Side-chain swaps in a minibinder against a bacterial toxin

The binder covered a mixed surface on its target, a bacterial toxin. One part was a short strand with flanking loops, where acidic and aromatic side chains were interspersed. The other was a helical face that carried both hydrophobic and polar groups.

Target sequence: MVKWDDFTPYDFEYDFEKDKLAEHGVSFNESVECFFSNYQIRRNKSYNDRYQLIGQSYSGRKLKIIFQLKPNNVVRIITGWQI

Starting minibinder, 94 residues: SKERNAQLEALLSELTDIEIEIGKEKLIEELERTGTKDRNEVERIISAVVSEYGGIVIAEARAAGFEPSKKNISPVRARFFIALNSLAEELAAQ

Computed backbone of the complex, before any changes:
């Protein structure tokens, strides 16, 4: 189990060509902002190395972000949507 | 201590304000030099600028006698990512 109490993202990666966030009207910057909100992180039970973060953008949008955690606290953002 | 960490965070915020503007200038220079429109290549360039100028912020804090933790460093890097991605989007819209 990954301990999230001390989780500190170091870097962010994202596939700007697929741009799956845009399909849901979420910007890359909004997804990054969520990691600095009062978030909750849950394990994705269907995928071994995927997690979901429930947080807020700086403008107050409540978002769910699907991400992979890579070595050295690199966050690869996959998709997300407003909830 | 809470007082010392508050001093560190205030310093990091001030240094980040300064170095972000320099990082923006560097991003513009690199985009002009390479001529790339490939958004994934732009993101790689952004990551390199974040590392360079975020690193300067952290080094300057250390020179001032602080030892930034991961909780101090992470928001500094995020500020660079957000600012530089915003600039890249603005430039692409021109």
């Amino acid at each position: 189990m990954v301990k999230w109490d001390d989780f500190t993202p170091y870097d962010f990666e994202y596939d700007f060509e697929k741009d799956k966030l845009a399909e849901h009207g979420v910007s890359f910057n909004e997804s990054v902002e969520c990691f600095f909100s009062n978030y909750q992180i849950r394990r994705n039970k269907s995928y071994n190395d995927r997690y979901q973060l429930i947080g807020q953008s700086y403008s107050g949008r409540k978002l769910k972000i699907i991400f992979q955690l890579k070595p050295n606290n690199v966050v690869r953002i996959i998709t997300g949507w407003q909830i | 201590s809470k007082e010392r960490n508050a001093q560190l965070e205030a310093l990091l915020s001030e240094l980040t304000d300064i170095e972000i503007e320099i990082g923006k200038e560097k991003l513009i220079e690199e985009l002009e030099r390479t001529g790339t429109k490939d958004r994934n290549e732009v993101e790689r360039i952004i990551s390199a600028v974040v590392s360079e100028y975020g690193g300067i912020v952290i080094a300057e804090a250390r020179a001032a006698g602080f030892e930034p933790s991961k909780k101090n460093i992470s928001p500094v890097r995020a500020r660079f990512f957000i600012a530089l991605n915003s600039l890249a989007e603005e430039l692409a819209a021109q």

In the starting model, the binder's helix 3 ran along target residues from Asp6 to Phe12 and across the helical residues Phe28, Asn29, Val32 and Phe36, while its helix 2 met the target's Phe16. Binding was never measured, and every structure and outcome described here came from computational prediction. Each step made one swap in the binder and was compared with the template, meaning the best design up to that point.

The first step, Ser74→Glu, came out far behind the starting design in the prediction. The serine, on helix 3, had rested against the target's Thr8 and hydrogen-bonded to the backbone of Pro9. The glutamate variant could not be placed reliably, so its contacts were unknown. A longer, negatively charged side chain plausibly fitted poorly so close to the backbone of an acidic stretch.

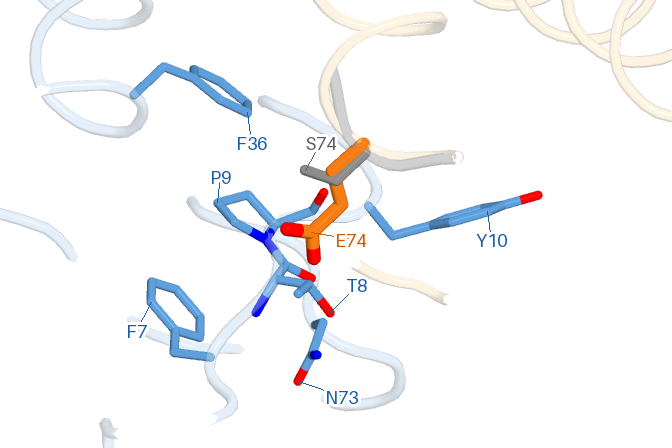
Ser74→Glu laid onto the earlier design's pose near target Thr8, Pro9, Tyr10 and Phe36, with the old side chain gray, the new one orange and target residues blue. Throughout, dashed lines are the polar contacts of just the one model drawn; the text counts only contacts that most of the models share.

Ser74→Ala, also made on the starting design, was expected to reduce affinity. Alanine kept the side chain small but lacked the hydroxyl that had bonded to the target's Pro9. The model settled on no dependable arrangement, so blaming the missing bond remained an inference.

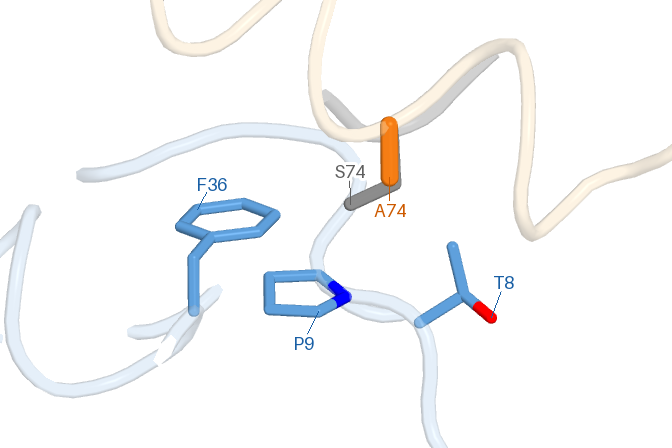
Ser74→Ala beside target Thr8, Pro9 and Phe36.

Ser74→Trp was predicted to be severely damaging. Once more the binder's placement was uncertain. A bulky indole probably could not fit where serine had approached the target's Thr8 and Pro9, and the starting design remained the template.

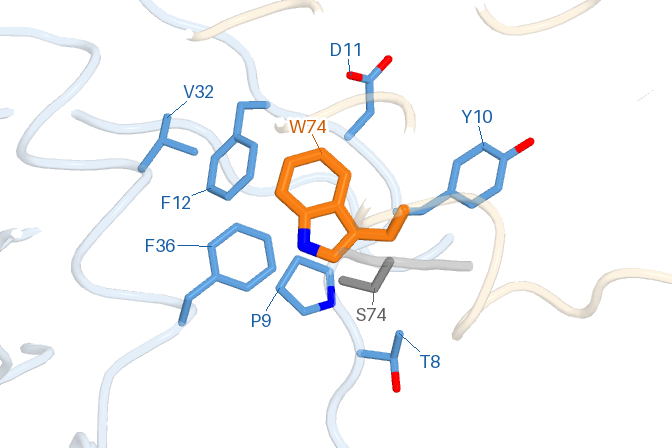
Ser74→Trp with target residues Thr8 through Phe12, Val32 and Phe36.

With Phe81→Leu, further along helix 3, the design was predicted to bind much more tightly. Phenylalanine had lain against the target's Asp11 and Phe12, whereas leucine touched Phe12 and Phe28. The smaller, branched side chain seemed to fit these aromatic rings better, and it no longer pressed a nonpolar group against an aspartate. Elsewhere, the binder's Asn40 gave up its hydrogen bond to the target's Phe16 backbone and met Glu17. This variant became the template.

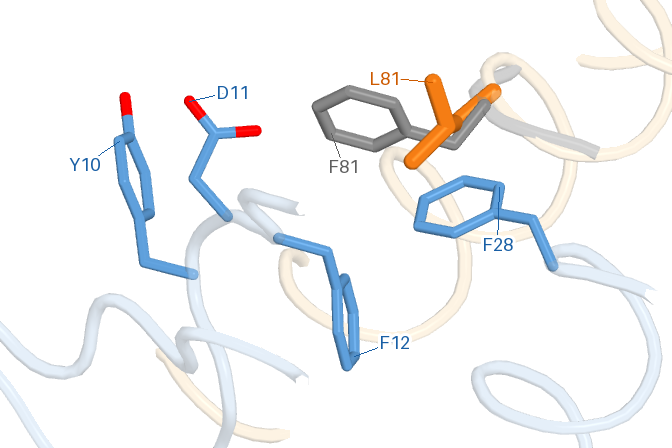
Phe81→Leu among target Tyr10, Asp11, Phe12 and Phe28.

On the Leu81 template, Ser74→Thr was expected to hurt. Serine had touched the target's Thr8 and bonded to Pro9, while threonine lay against Pro9 and Tyr10 and hydrogen-bonded to the backbone of both. However, the binder's Arg77 lost its own packing and backbone bond with Tyr10. Threonine's local gain may have come at its neighbour's expense, a reason to look beyond the swapped residue.

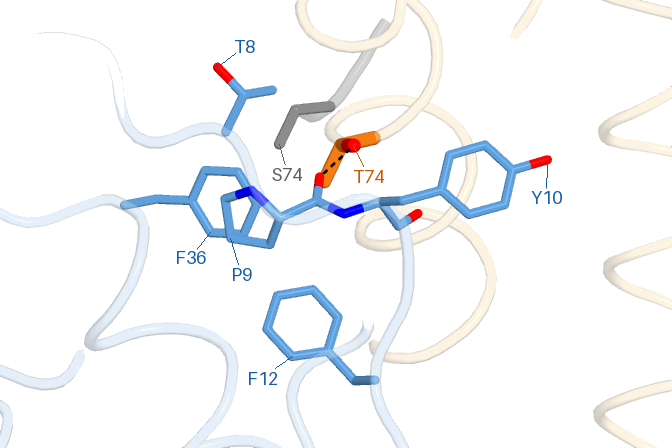
Ser74→Thr near target Thr8, Pro9, Tyr10, Phe12 and Phe36.

Lys70→Ser was predicted to be tolerated, with essentially no change. This helix 3 lysine had only grazed the target's Thr8, and serine both sat against it and hydrogen-bonded to it. Meanwhile the binder's Asn40 lost contact with the target's Glu17, and the binder's Asp38 came near that like charge. These small shifts may have cancelled, and the template kept Lys70.

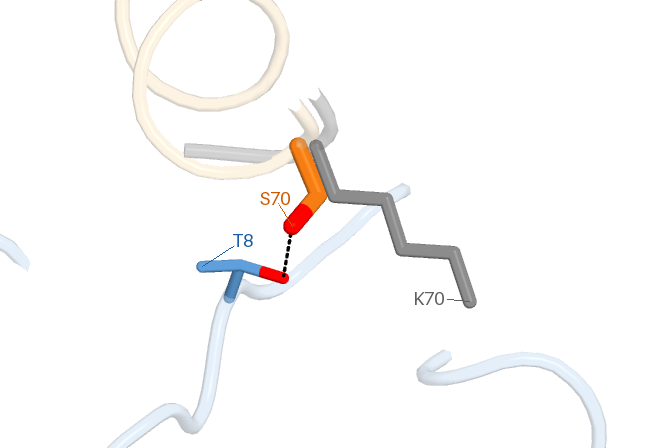
Lys70→Ser next to target Thr8.

Ser74→Ala, this time alongside Leu81, fell far behind in the prediction. Alanine merely brushed the target's Thr8, Pro9, Tyr10 and Phe36, and the hydrogen bond to Pro9 was gone. The binder's Asp38 and Asn40 shifted as they had in the previous, neutral step, which pointed to the lost hydroxyl and looser fit as the likelier causes.

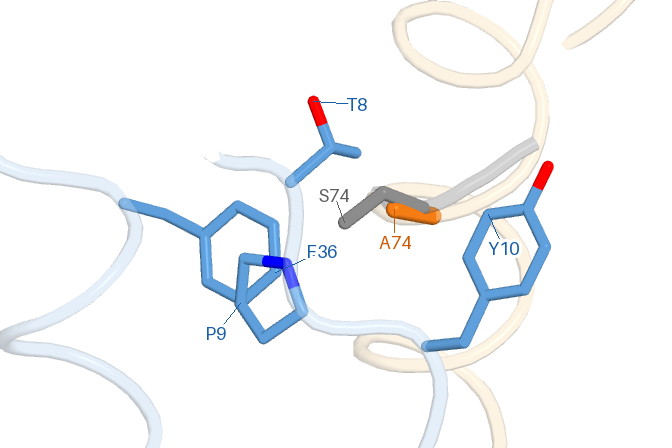
Ser74→Ala with target Thr8, Pro9, Tyr10 and Phe36.

The next step, Asn85→Arg on helix 3, was expected to reduce affinity sharply. Asparagine had leaned on the target's Phe28. Arginine kept that contact and reached Phe16 too, while the binder's Arg39 gained a salt bridge to the target's Asp19. The contacts did not explain the setback, and Asn85 stayed.

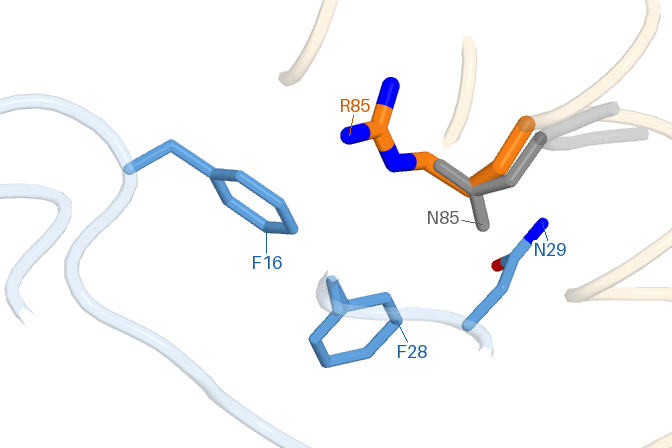
Asn85→Arg beside target Phe16, Phe28 and Asn29.

The variant carrying Ile82→Asn was predicted to bind far more weakly. This helix 3 isoleucine had nestled against the target's Asn29 and Val32, with a backbone hydrogen bond to Asn29. No trustworthy complex emerged for asparagine. Similar in size but polar, it was presumably a poor substitute against the valine's hydrocarbon surface.

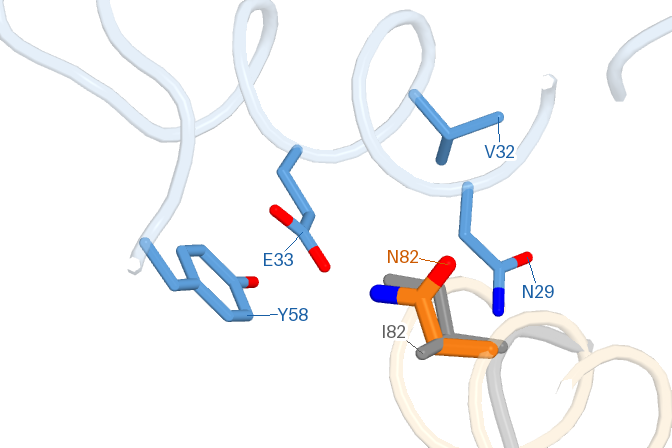
Ile82→Asn laid onto the earlier design's pose, with target Asn29, Val32, Glu33 and Tyr58.

Arg77→Val, also on helix 3, was predicted to be highly damaging. Arginine had lain along the target's Tyr10, hydrogen-bonded to its backbone and formed a salt bridge with Asp11. The variant's position on the target was unresolved. Valine offered neither the reach, the charge nor the side-chain donors of arginine, and any of these could have mattered.

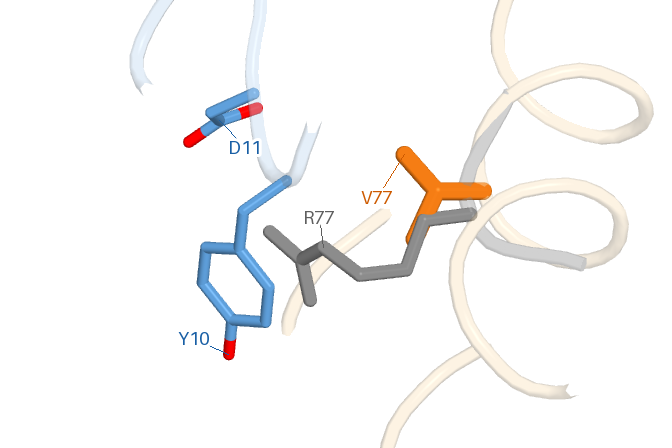
Arg77→Val superimposed on the earlier design's pose beside target Tyr10 and Asp11.

Ile82→Lys came out far behind the template in the prediction. The model gave no reliable picture of what replaced isoleucine's contacts with the target's Asn29 and Val32. Although the surface as a whole was acidic, this spot appeared to suit a compact hydrophobic group better than a flexible, charged one.

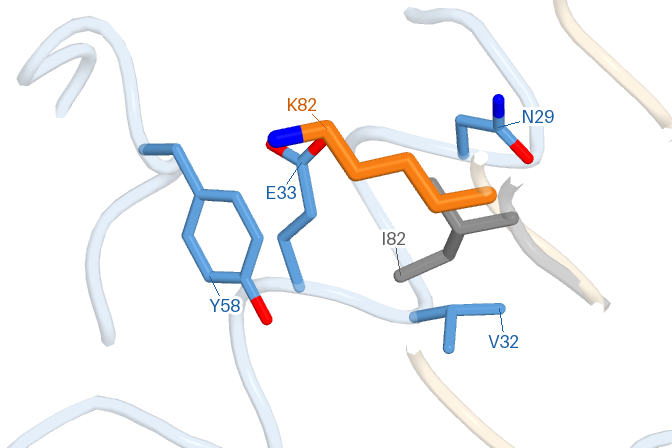
Ile82→Lys overlaid on the earlier design's pose near target Asn29, Val32, Glu33 and Tyr58.

Ser47→Lys, on helix 2, was expected to enhance affinity. Serine had made no lasting contact with the target. Lysine reached the target's strand, where it lay against Asp11, formed a salt bridge with it and hydrogen-bonded to the Phe12 backbone. Length and positive charge seemed to put an idle position to work. The binder's Arg77 lost its own bridge to Asp11, Ile82 picked up the target's Tyr58, and the binder's Asp38 neared the target's Glu17 as Asn40 left it. Lys47 joined Leu81 in the template.

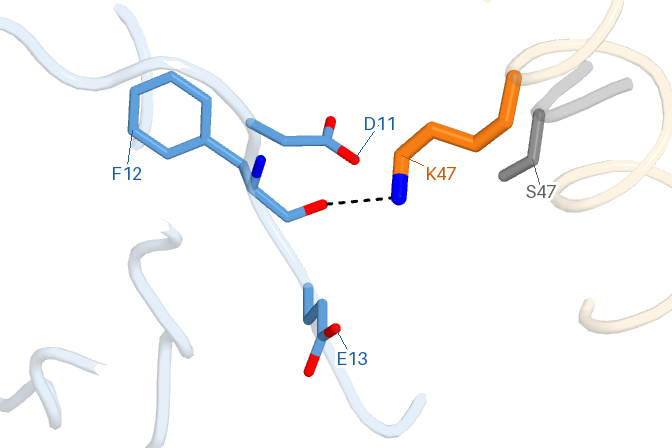
Ser47→Lys alongside target Asp11, Phe12 and Glu13.

On this template, Ile82→Ser was expected to hurt badly. The backbone hydrogen bond to the target's Asn29 survived, but the packing against Asn29, Val32 and Tyr58 disappeared. The binder's Lys70, Lys71 and Ser74 also ceased to rest on the target's Thr8, suggesting that isoleucine's bulk helped seat helix 3 even several turns away.

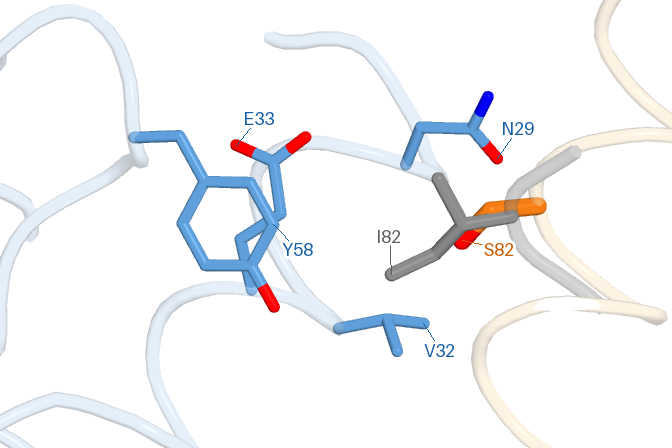
Ile82→Ser with target Asn29, Val32, Glu33 and Tyr58.

Ile82→Lys, repeated with Lys47 present, was again predicted to bind much more weakly. Where isoleucine had covered the target's Asn29, Val32 and Tyr58, lysine left the binding arrangement in doubt. Together with the asparagine and serine variants, this suggested a need for nonpolar bulk of the proper shape.

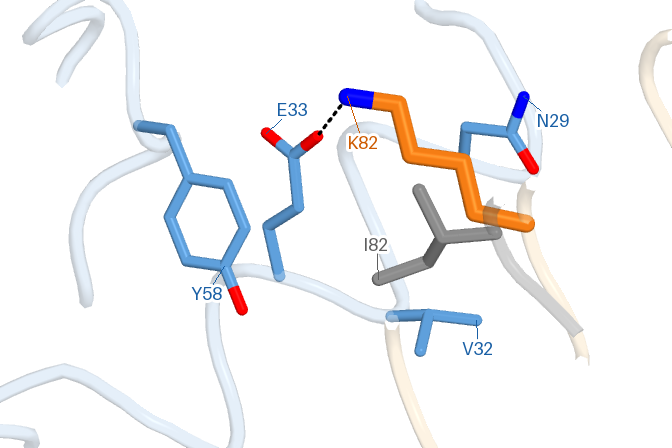
Ile82→Lys among target Asn29, Val32, Glu33 and Tyr58.

Glu43→Phe, on helix 2, was predicted to be advantageous. Glutamate had touched only the target's Phe16, while phenylalanine contacted both Phe16 and Phe28. An aromatic ring probably suited these partners better, and removing a negative charge near an acidic surface may also have helped. The binder's Asn40 gained a hydrogen bond to the target's Asp15 and contact with Phe16, and the binder's Arg77 added a hydrogen bond to Tyr10. The binder's Asp38 no longer sat close to Glu17, although its Ile82 and Asn85 lost their respective contacts with Tyr58 and Phe28. Phe43 was carried into the template.

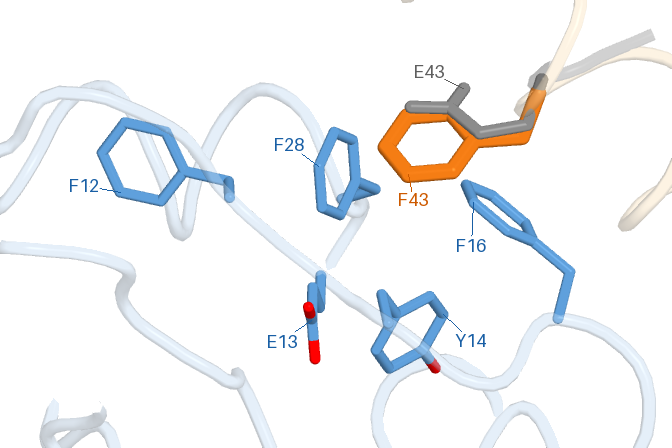
Glu43→Phe near target Phe12, Glu13, Tyr14, Phe16 and Phe28.

Lys47→Arg came out about level in the prediction. Arginine preserved the salt bridge to the target's Asp11 and the bond to the Phe12 backbone, and added a bridge to Glu13, but lacked lysine's packing against Asp11. The binder's Phe43 also touched Glu13. Either long, positive side chain appeared to serve, and the template retained lysine.

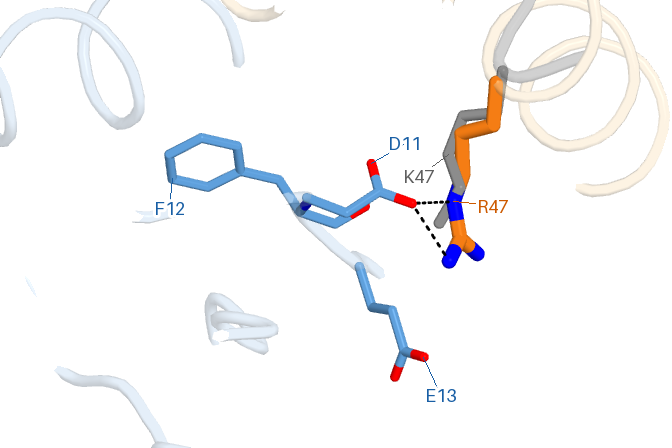
Lys47→Arg beside target Asp11, Phe12 and Glu13.

The best design overall combined Phe81→Leu, Ser47→Lys and Glu43→Phe. It came out far ahead of the start in the prediction, and its interface was modelled with confidence.

Final sequence: SKERNAQLEALLSELTDIEIEIGKEKLIEELERTGTKDRNEVFRIIKAVVSEYGGIVIAEARAAGFEPSKKNISPVRARFLIALNSLAEELAAQ

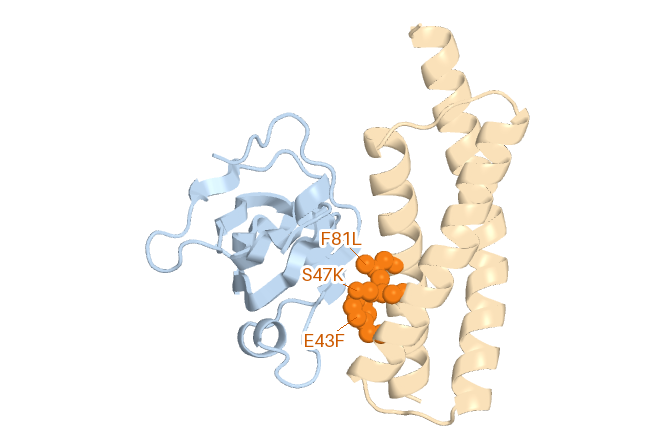
The whole final complex, with the target pale blue, the binder pale orange and the side chains that differ from the start as orange spheres.

The predictions favored a binder that met the target's hydrophobic residues with well-fitted nonpolar side chains: Leu81 against Phe12 and Phe28, Phe43 against Phe16 and Phe28, and Ile82 against Val32 and Asn29. The binder's Pro75 and Ala78 covered the target's Phe36 but were never varied. Along the target's strand and adjoining loop, the predictions favored side chains that could bond to the backbone: a small serine at binder position 74 for Pro9, arginine at 77 for Tyr10, and lysine or arginine at 47 for Phe12, with a salt bridge to Asp11.

By the same predictions, the binder swaps to avoid were polar or charged residues at 82, removal of the hydroxyl or added bulk at 74, valine at 77, arginine at 85 and a return to phenylalanine at 81. Position 70 accepted either lysine or serine. Extra contacts alone did not assure a better predicted design, and the favored side chains were those whose size and chemistry appeared to match their own small patch of the target.